# A nanobody for a response regulator transcription factor

An arginine between two leucines, close to the C-terminal end of the target, gives this site its character: a positive charge set in a greasy loop. The target is a response regulator transcription factor from the Terrabacteria group, and the binder is a nanobody. Helices beside the loop add more hydrophobic surface and a few polar groups.

Every structure and every outcome on this page is computed; nothing here has been measured.

Target sequence: MRAPAEEQLSGREIEVLTLVAQGQSNKDIAKQLHISTATVKTHLIHIYGKLGVSDRTAAVTTALEKGILRLNKS

Starting nanobody: QVQLVQSGGGLVQAGGSLRLSCAASVRIIIFQIVGWYRQAPGKQRELVADIDVLGGTKYADSGKGRFTISRDNAKNTVYLQMNRLKPEDTAVYYCHADFYYGGSEDAWGQGTQVTVSS

In silico complex, binder last:
Amino acid sequence: MRAPAEEQLSGREIEVLTLVAQGQSNKDIAKQLHISTATVKTHLIHIYGKLGVSDRTAAVTTALEKGILRLNKS
Amino acid sequence: QVQLVQSGGGLVQAGGSLRLSCAASVRIIIFQIVGWYRQAPGKQRELVADIDVLGGTKYADSGKGRFTISRDNAKNTVYLQMNRLKPEDTAVYYCHADFYYGGSEDAWGQGTQVTVSS
């Protein structure tokens, strides 16, 4: 299977991933974004695929390494 | 146009406390890095505190131990709790946030005056 070099996350996917990084549950993410938990799970599946990972921790770590999520500088 | 709406501030006696708030005005915005800066007359704007996506906090030496930045995820609001205020804390305080909204963007709040009297 051939895939593009790297597919960018959508704005909603970045929002979902940011809330994941903040430690929110799927239920809390759904409430905050005014969407269903099923929709949150769908976004996570797409995020994992785009980042080449299989879980929330790896997704956050990879996003930080790629500069998609940013930490403050000391 | 995304605006950051600040509240809190005002006049307080030395030793007192204030809490500043910062929230997006127009729709749900998910902050990545958000923080507070201050500017006293004749001085450059300086970082006071910020909080990153993982909850990591950074404080300027001038407020270390007295100021606390925090985030309320349910309200998508960031706070600066300022305790044991000193006259030298007198300044206009601005929040600043990085966020995603059709691309990477940032915004500044309108500013709020904090005045600490002796």

Residues are numbered sequentially along each chain as shown. The arginine is R70, flanked by L69 and L71, with N72 just beyond. In the starting model, binder D98 in CDR3 forms a salt bridge with R70. CDR1 and CDR2 cover the leucines and N72, and Y100 in CDR3 packs against G11 and I14. Each candidate below is built on the current lead and compared with it.

## I28L, I29L and V53I

Given I28L, I29L and V53I, the model would expect binding that is improved. These substitutions reshape hydrophobic side chains in CDR1 and CDR2. Binder I28 packs on target L33, and L28 loses that contact. I29 touches nothing, whereas L29 packs on E15 and L19, and its backbone hydrogen-bonds to T18. V53 sits on T18 and L69; I53 also reaches L71 and gains a backbone hydrogen bond to Q22. Nearby, binder R27 now forms a salt bridge with E15. The extra hydrophobic contact probably helps, though the three changes are not separated. All three carry forward.

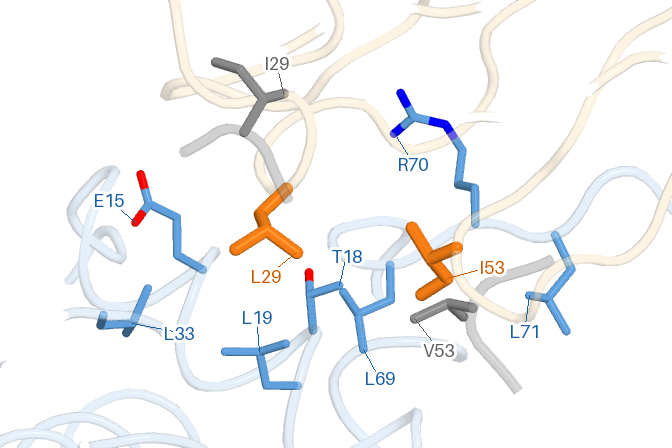
V53I and I29L on the binder (old side chains gray, new ones orange), with target residues including T18, L19, L69 and L71 in blue. The close-ups each come from a single predicted structure, whose polar contacts are dashed; a bond that most other predictions lack is treated as absent in the text.

## D50Y, D98L and Y101W

What the D50Y, D98L and Y101W variant does to predicted binding, relative to the current lead, is reduce it severely. In the lead, D50 in CDR2 hydrogen-bonds to N72 and D98 holds its salt bridge with R70, while Y101 in CDR3 has no steady contact. The model cannot place this candidate with confidence, so its new contacts are unreadable. A likely factor is that leucine has no charge to offer R70. The lead stays as it is.

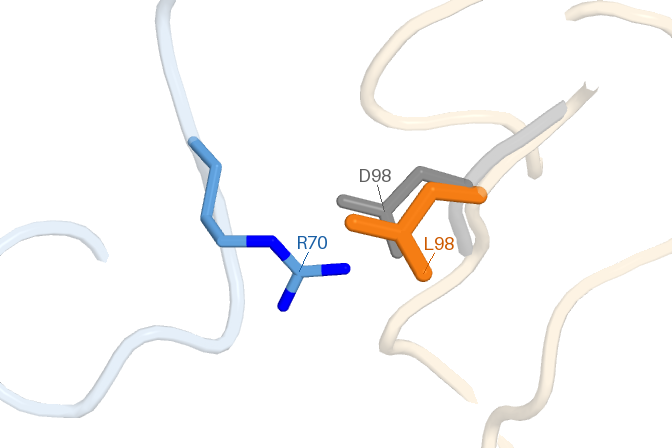
D98L laid onto the earlier design's pose, with target R70.

## R27S, L29Y and G56E

In our computational screen, the combination of R27S, L29Y and G56E is predicted to weaken binding by a wide margin. R27 in CDR1 pairs with E15, despite having the like-charged R12 close by. L29 packs on E15 and L19, and the backbone of G56 in CDR2 hydrogen-bonds to N72. No trustworthy arrangement emerges for the new side chains. Serine cannot replace the positive charge facing E15, which may be part of the loss. The lead is unchanged.

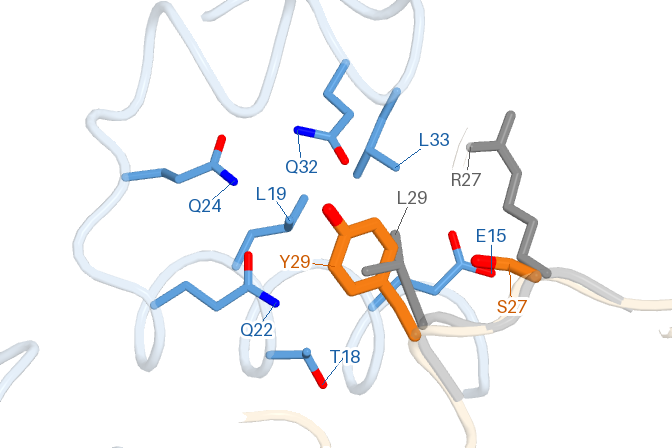
L29Y and R27S laid onto the earlier design's pose, near target E15, T18 and L19.

## D52E, L54A and D98W

The D52E, L54A and D98W variant of the binder loses much of its affinity, according to the prediction. In CDR2, D52 packs on L71 and N72 and its side chain hydrogen-bonds to the backbone of N72, while L54 covers A21, Q22 and L71. D98 is the partner of R70. The model offers no dependable view of the replacements. Alanine is smaller than leucine and tryptophan is uncharged, so lost hydrophobic cover and a lost salt bridge are both plausible causes. None of the three is kept.

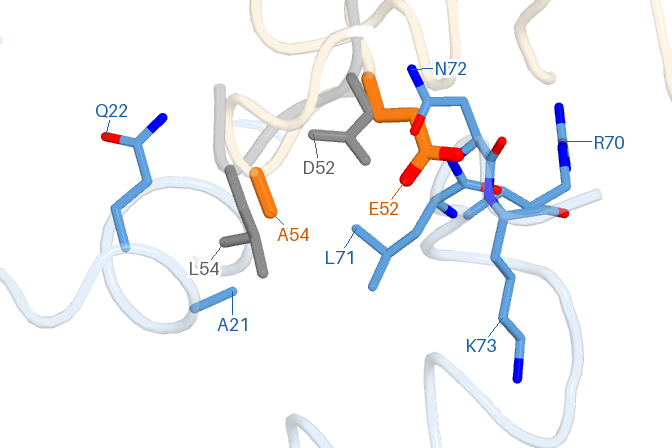
D52E and L54A laid onto the earlier design's pose, near target A21, Q22, L71 and N72.

## G56L and T57Y

Given G56L and T57Y, the model would expect binding that is greatly diminished. Both positions lie in CDR2 beside N72: G56 gives it a backbone hydrogen bond, and T57 only grazes it. Where the leucine and tyrosine would settle is unclear from the prediction. Both are much bulkier than the residues they replace, so crowding around N72 is a reasonable inference. The lead remains in place.

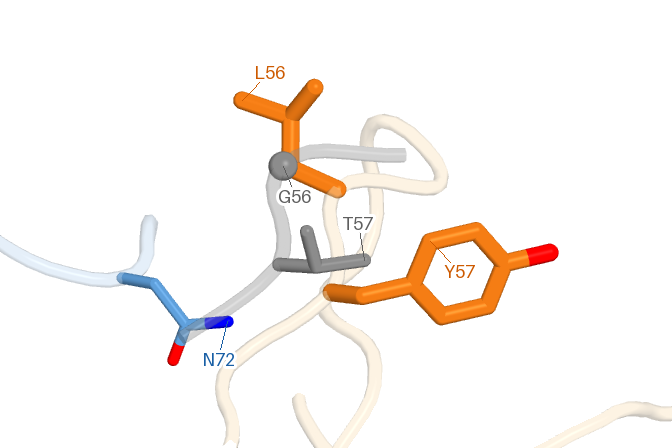
G56L and T57Y, with target N72.

## L29F, I33L and Y100W

What the L29F, I33L and Y100W variant does to predicted binding, relative to the current lead, is reduce it heavily. L29 packs on E15 and L19, I33 in CDR1 on L71 and N72, and Y100 on I14 and I68. All three replacements are still largely hydrophobic, so a simple loss of greasy character does not account for the result. With the variant's placement uncertain, the contacts leave the cause open. The lead is retained.

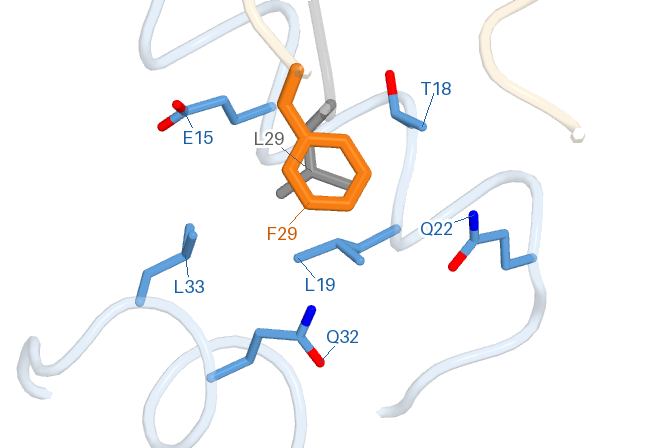
L29F, with target residues including E15, T18, L19 and L33.

## S104P and E105K

In our computational screen, S104P together with E105K is predicted to strengthen binding. Both residues are in CDR3. S104 makes only a light touch on R70, which P104 gives up, and position 105 has no steady target contact before or after. The gains are nearby: Y100 now packs on G67, and the backbone of G102 hydrogen-bonds to Q8. The edited side chains do not explain the improvement directly, and the two changes are not separated. Both join the lead.

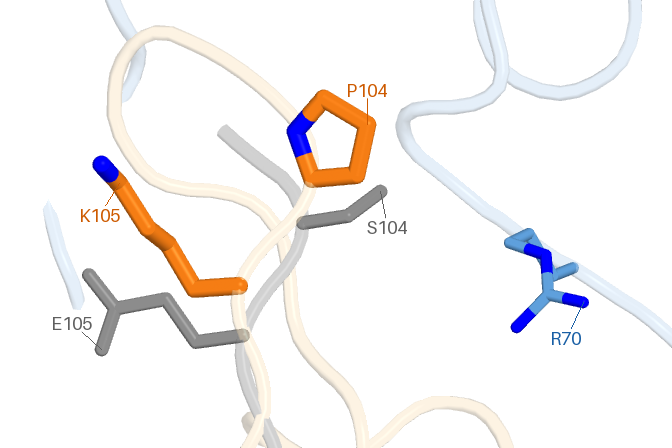
S104P and E105K, with target R70.

## R27L and Q32Y

The R27L and Q32Y variant of the binder loses affinity, and the predicted drop is large. R27 forms the salt bridge with E15. Q32, also in CDR1, packs on L69 and R70 and uses its side chain to hydrogen-bond to the backbone of R70. The new pose is too uncertain to interpret. Leucine cannot pair with an acid, so the missing charge at position 27 may contribute. Neither substitution is adopted.

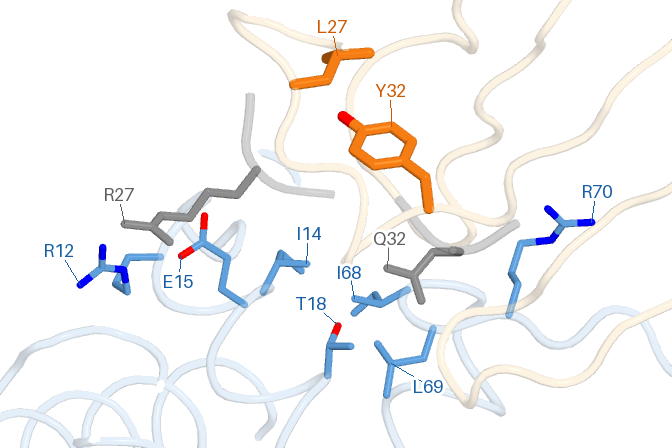
Q32Y and R27L laid onto the earlier design's pose, near target R12, E15, L69 and R70.

## L29I and I33N

Given L29I and I33N, the model would expect binding that is far weaker. L29 packs on E15 and L19, with a backbone hydrogen bond to T18; I33 packs on R70, L71 and N72. No reliable contacts can be assigned to the replacements. Asparagine is polar and poorly suited to covering L71, which probably counts against it, but L29I changes in the same candidate and may share the blame. The lead stands.

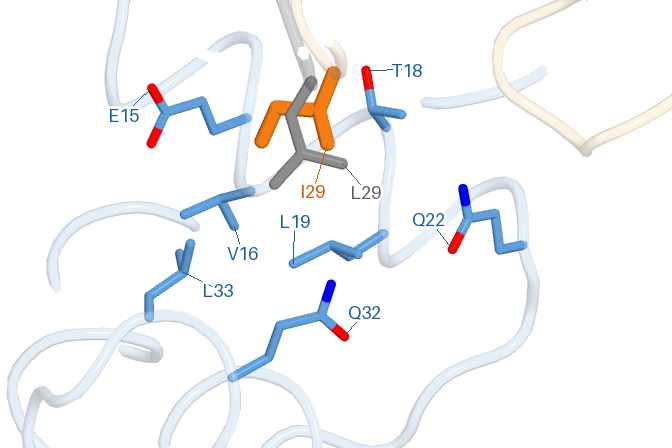
L29I laid onto the earlier design's pose, near target E15, T18 and L19.

## D52N, G56S and D98I

What the D52N, G56S and D98I variant does to predicted binding, relative to the current lead, is reduce it drastically. D52 and G56 both hydrogen-bond to N72, the first through its side chain and the second through its backbone, while D98 pairs with R70. The model loses its grip on how this candidate sits. Two negative charges disappear close to a positively charged arginine, a likely handicap. The lead is not altered.

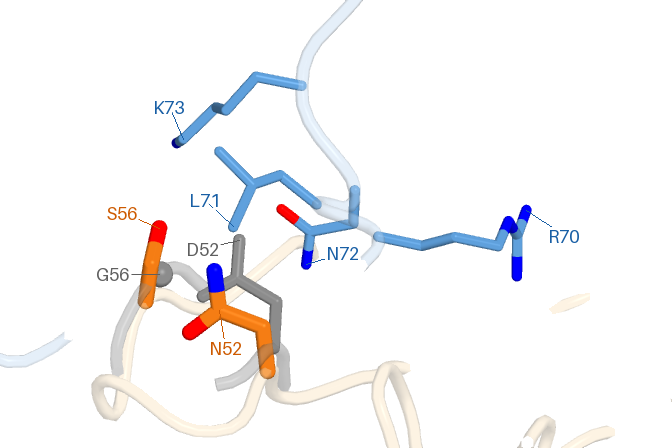
D52N and G56S laid onto the earlier design's pose, near target R70, L71 and N72.

## R27I and L29F

In our computational screen, R27I with L29F is predicted to weaken binding greatly. The lead has R27 paired with E15 and L29 packed on E15 and L19. How the isoleucine and phenylalanine meet the target cannot be read from the model. Isoleucine leaves the charge of E15 unanswered, one probable cost, and the larger phenylalanine may add another. Both are set aside.

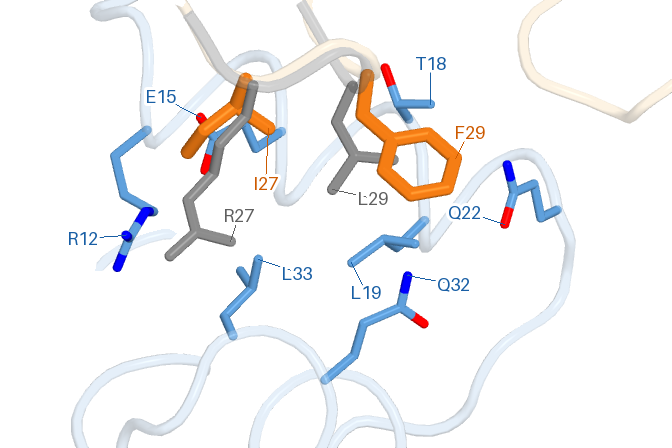
L29F and R27I laid onto the earlier design's pose, near target R12, E15, T18 and L19.

## I30T, D52Y and Y101R

The I30T, D52Y and Y101R variant of the binder is predicted to lose affinity, again by a large amount. I30 in CDR1 packs on G11 and E15, D52 serves L71 and N72, and Y101 now packs on Q8. The prediction is too unsure to show what replaces these contacts. Tyrosine at position 52 is larger and lacks the acid's charge, so it probably cannot stand in for aspartate. The lead holds.

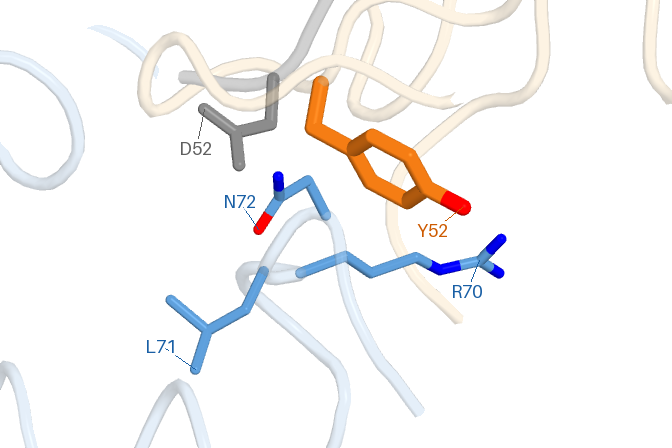
D52Y, with target R70, L71 and N72.

## D52T, T57R and Y101I

Given D52T, T57R and Y101I, the model would expect binding that is much poorer. D52 hydrogen-bonds to the backbone of N72, T57 scarcely meets that residue, and Y101 packs on Q8. The variant has no settled pose to compare. Threonine is polar but uncharged, and isoleucine lacks an aromatic ring, so either change may hurt. The lead is kept.

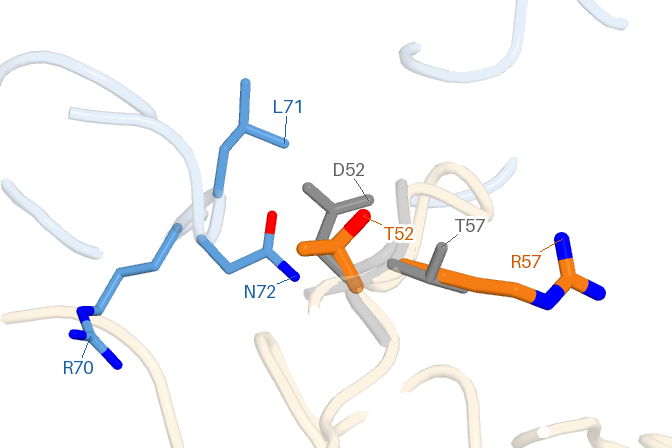
D52T and T57R laid onto the earlier design's pose, near target R70, L71 and N72.

## D52S and Y101F

What the D52S and Y101F variant does to predicted binding, relative to the current lead, is reduce it sharply. D52 contacts L71 and N72, and Y101 contacts Q8. Phenylalanine keeps the ring and loses only the hydroxyl, while serine is smaller than aspartate and uncharged. The change at 52 therefore looks the more drastic, but an unclear pose prevents a firm assignment. Neither is carried forward.

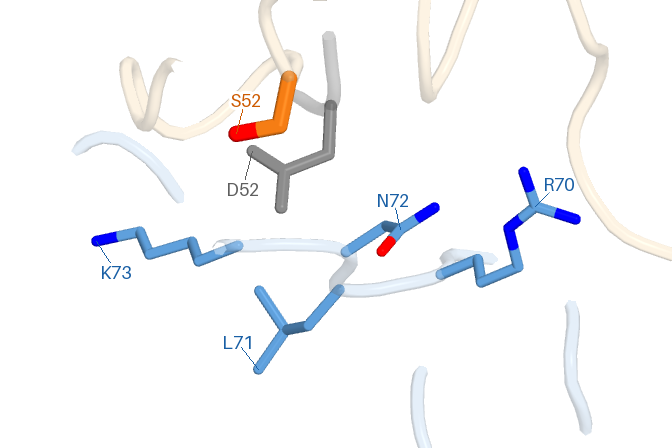
D52S, with target R70, L71, N72 and K73.

## D50Y and G102K

In our computational screen, D50Y with G102K is predicted to weaken binding severely. Here the new contacts can be read. D50 both hydrogen-bonds to N72 and packs on it; Y50 still packs there but loses the hydrogen bond. G102 gives Q8 a backbone hydrogen bond, and K102 makes only a slight contact. The loss of two polar contacts is a plausible reason. The lead persists.

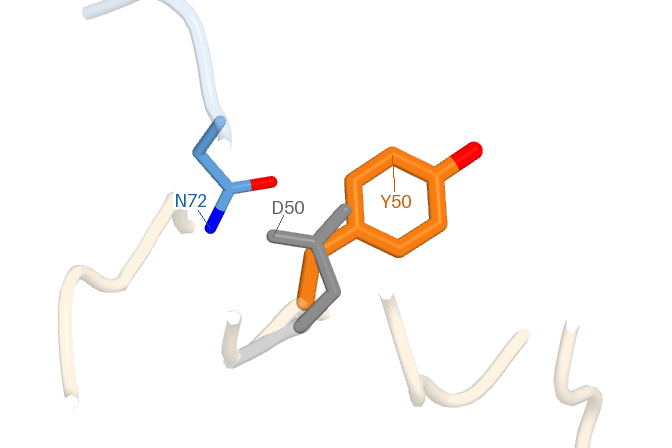
D50Y, with target N72.

## Q32V, I33L and Y101L

The Q32V, I33L and Y101L variant of the binder loses a great deal of affinity in the prediction. Q32 hydrogen-bonds through its side chain to the backbone of R70, I33 packs on R70, L71 and N72, and Y101 packs on Q8. The variant's own contacts are indeterminate. Valine cannot make the glutamine's side-chain hydrogen bond, which may matter here. The lead is untouched.

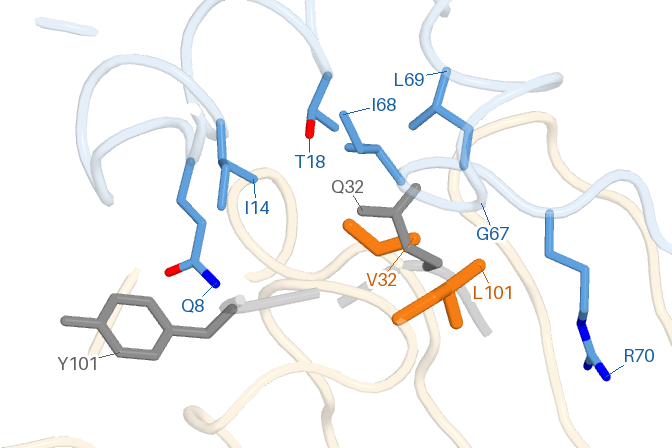
Q32V and Y101L, with target residues including Q8, L69 and R70.

## D52E, D98E and Y101V

Given D52E, D98E and Y101V, the model would expect binding that is far worse. E98 keeps the salt bridge with R70, so that contact is not what fails. E52 still packs on L71 and N72 but drops its hydrogen bond to the backbone of N72. V101 packs on G11 instead of Q8, and I33 loses L71 and N72, although Q32 gains a hydrogen bond to the backbone of I68. The longer glutamate at 52 may fit less well. The lead carries through.

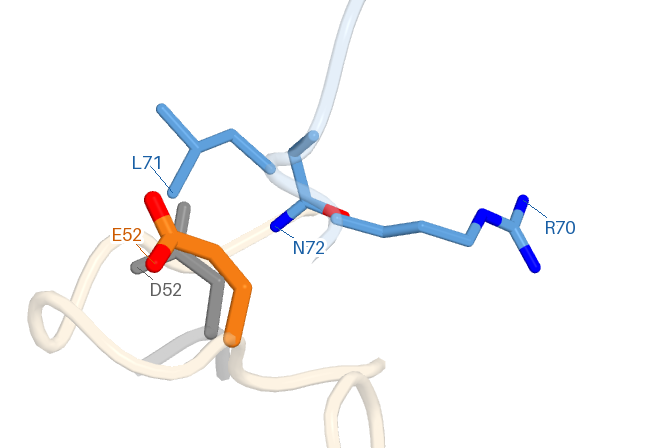
D52E, with target R70, L71 and N72.

## The final design

The best design combines I28L, I29L, V53I, S104P and E105K. It is predicted to bind far better than the starting nanobody, with moderate confidence in the modelled interface.

Final nanobody: QVQLVQSGGGLVQAGGSLRLSCAASVRLLIFQIVGWYRQAPGKQRELVADIDILGGTKYADSGKGRFTISRDNAKNTVYLQMNRLKPEDTAVYYCHADFYYGGPKDAWGQGTQVTVSS

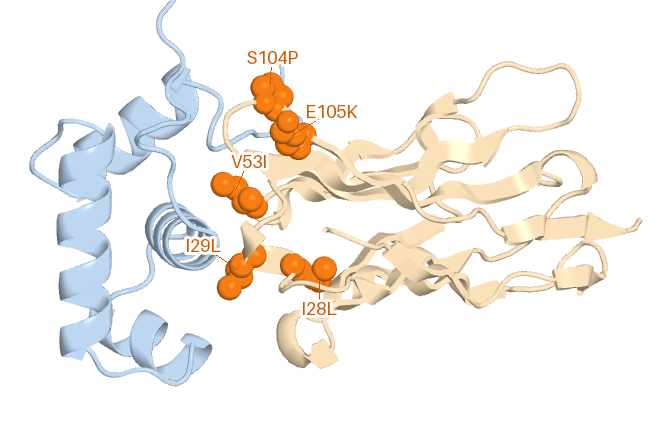
The whole final complex, target pale blue and binder pale orange, with side chains that differ from the start as orange spheres.

## What this target wants from a binder

The predictions favor acids around R70 and N72. D98 answers the arginine's charge, and candidates with leucine, tryptophan or isoleucine there all fare far worse. Glutamate keeps the salt bridge, but its candidate also fails. D52 and D50 serve N72, and no replacement tried at either is in a successful candidate. G56 is best left as glycine, since every larger residue tried there accompanies a large loss.

The hydrophobic surface favors leucine at 29 and isoleucine at 53, with I30, I33 and L54 supporting them. R27 suits E15, and Q32 suits the backbone of R70. In CDR3, Y100 and Y101 are best kept as tyrosines, G102 as glycine, and P104 and K105 as a pair.

What to avoid is removing charge opposite R70 or E15, adding bulk at G56, or assuming that a similar side chain will do. Substitutions always arrive together here, so these are preferences for whole combinations, and no single position's share is proven.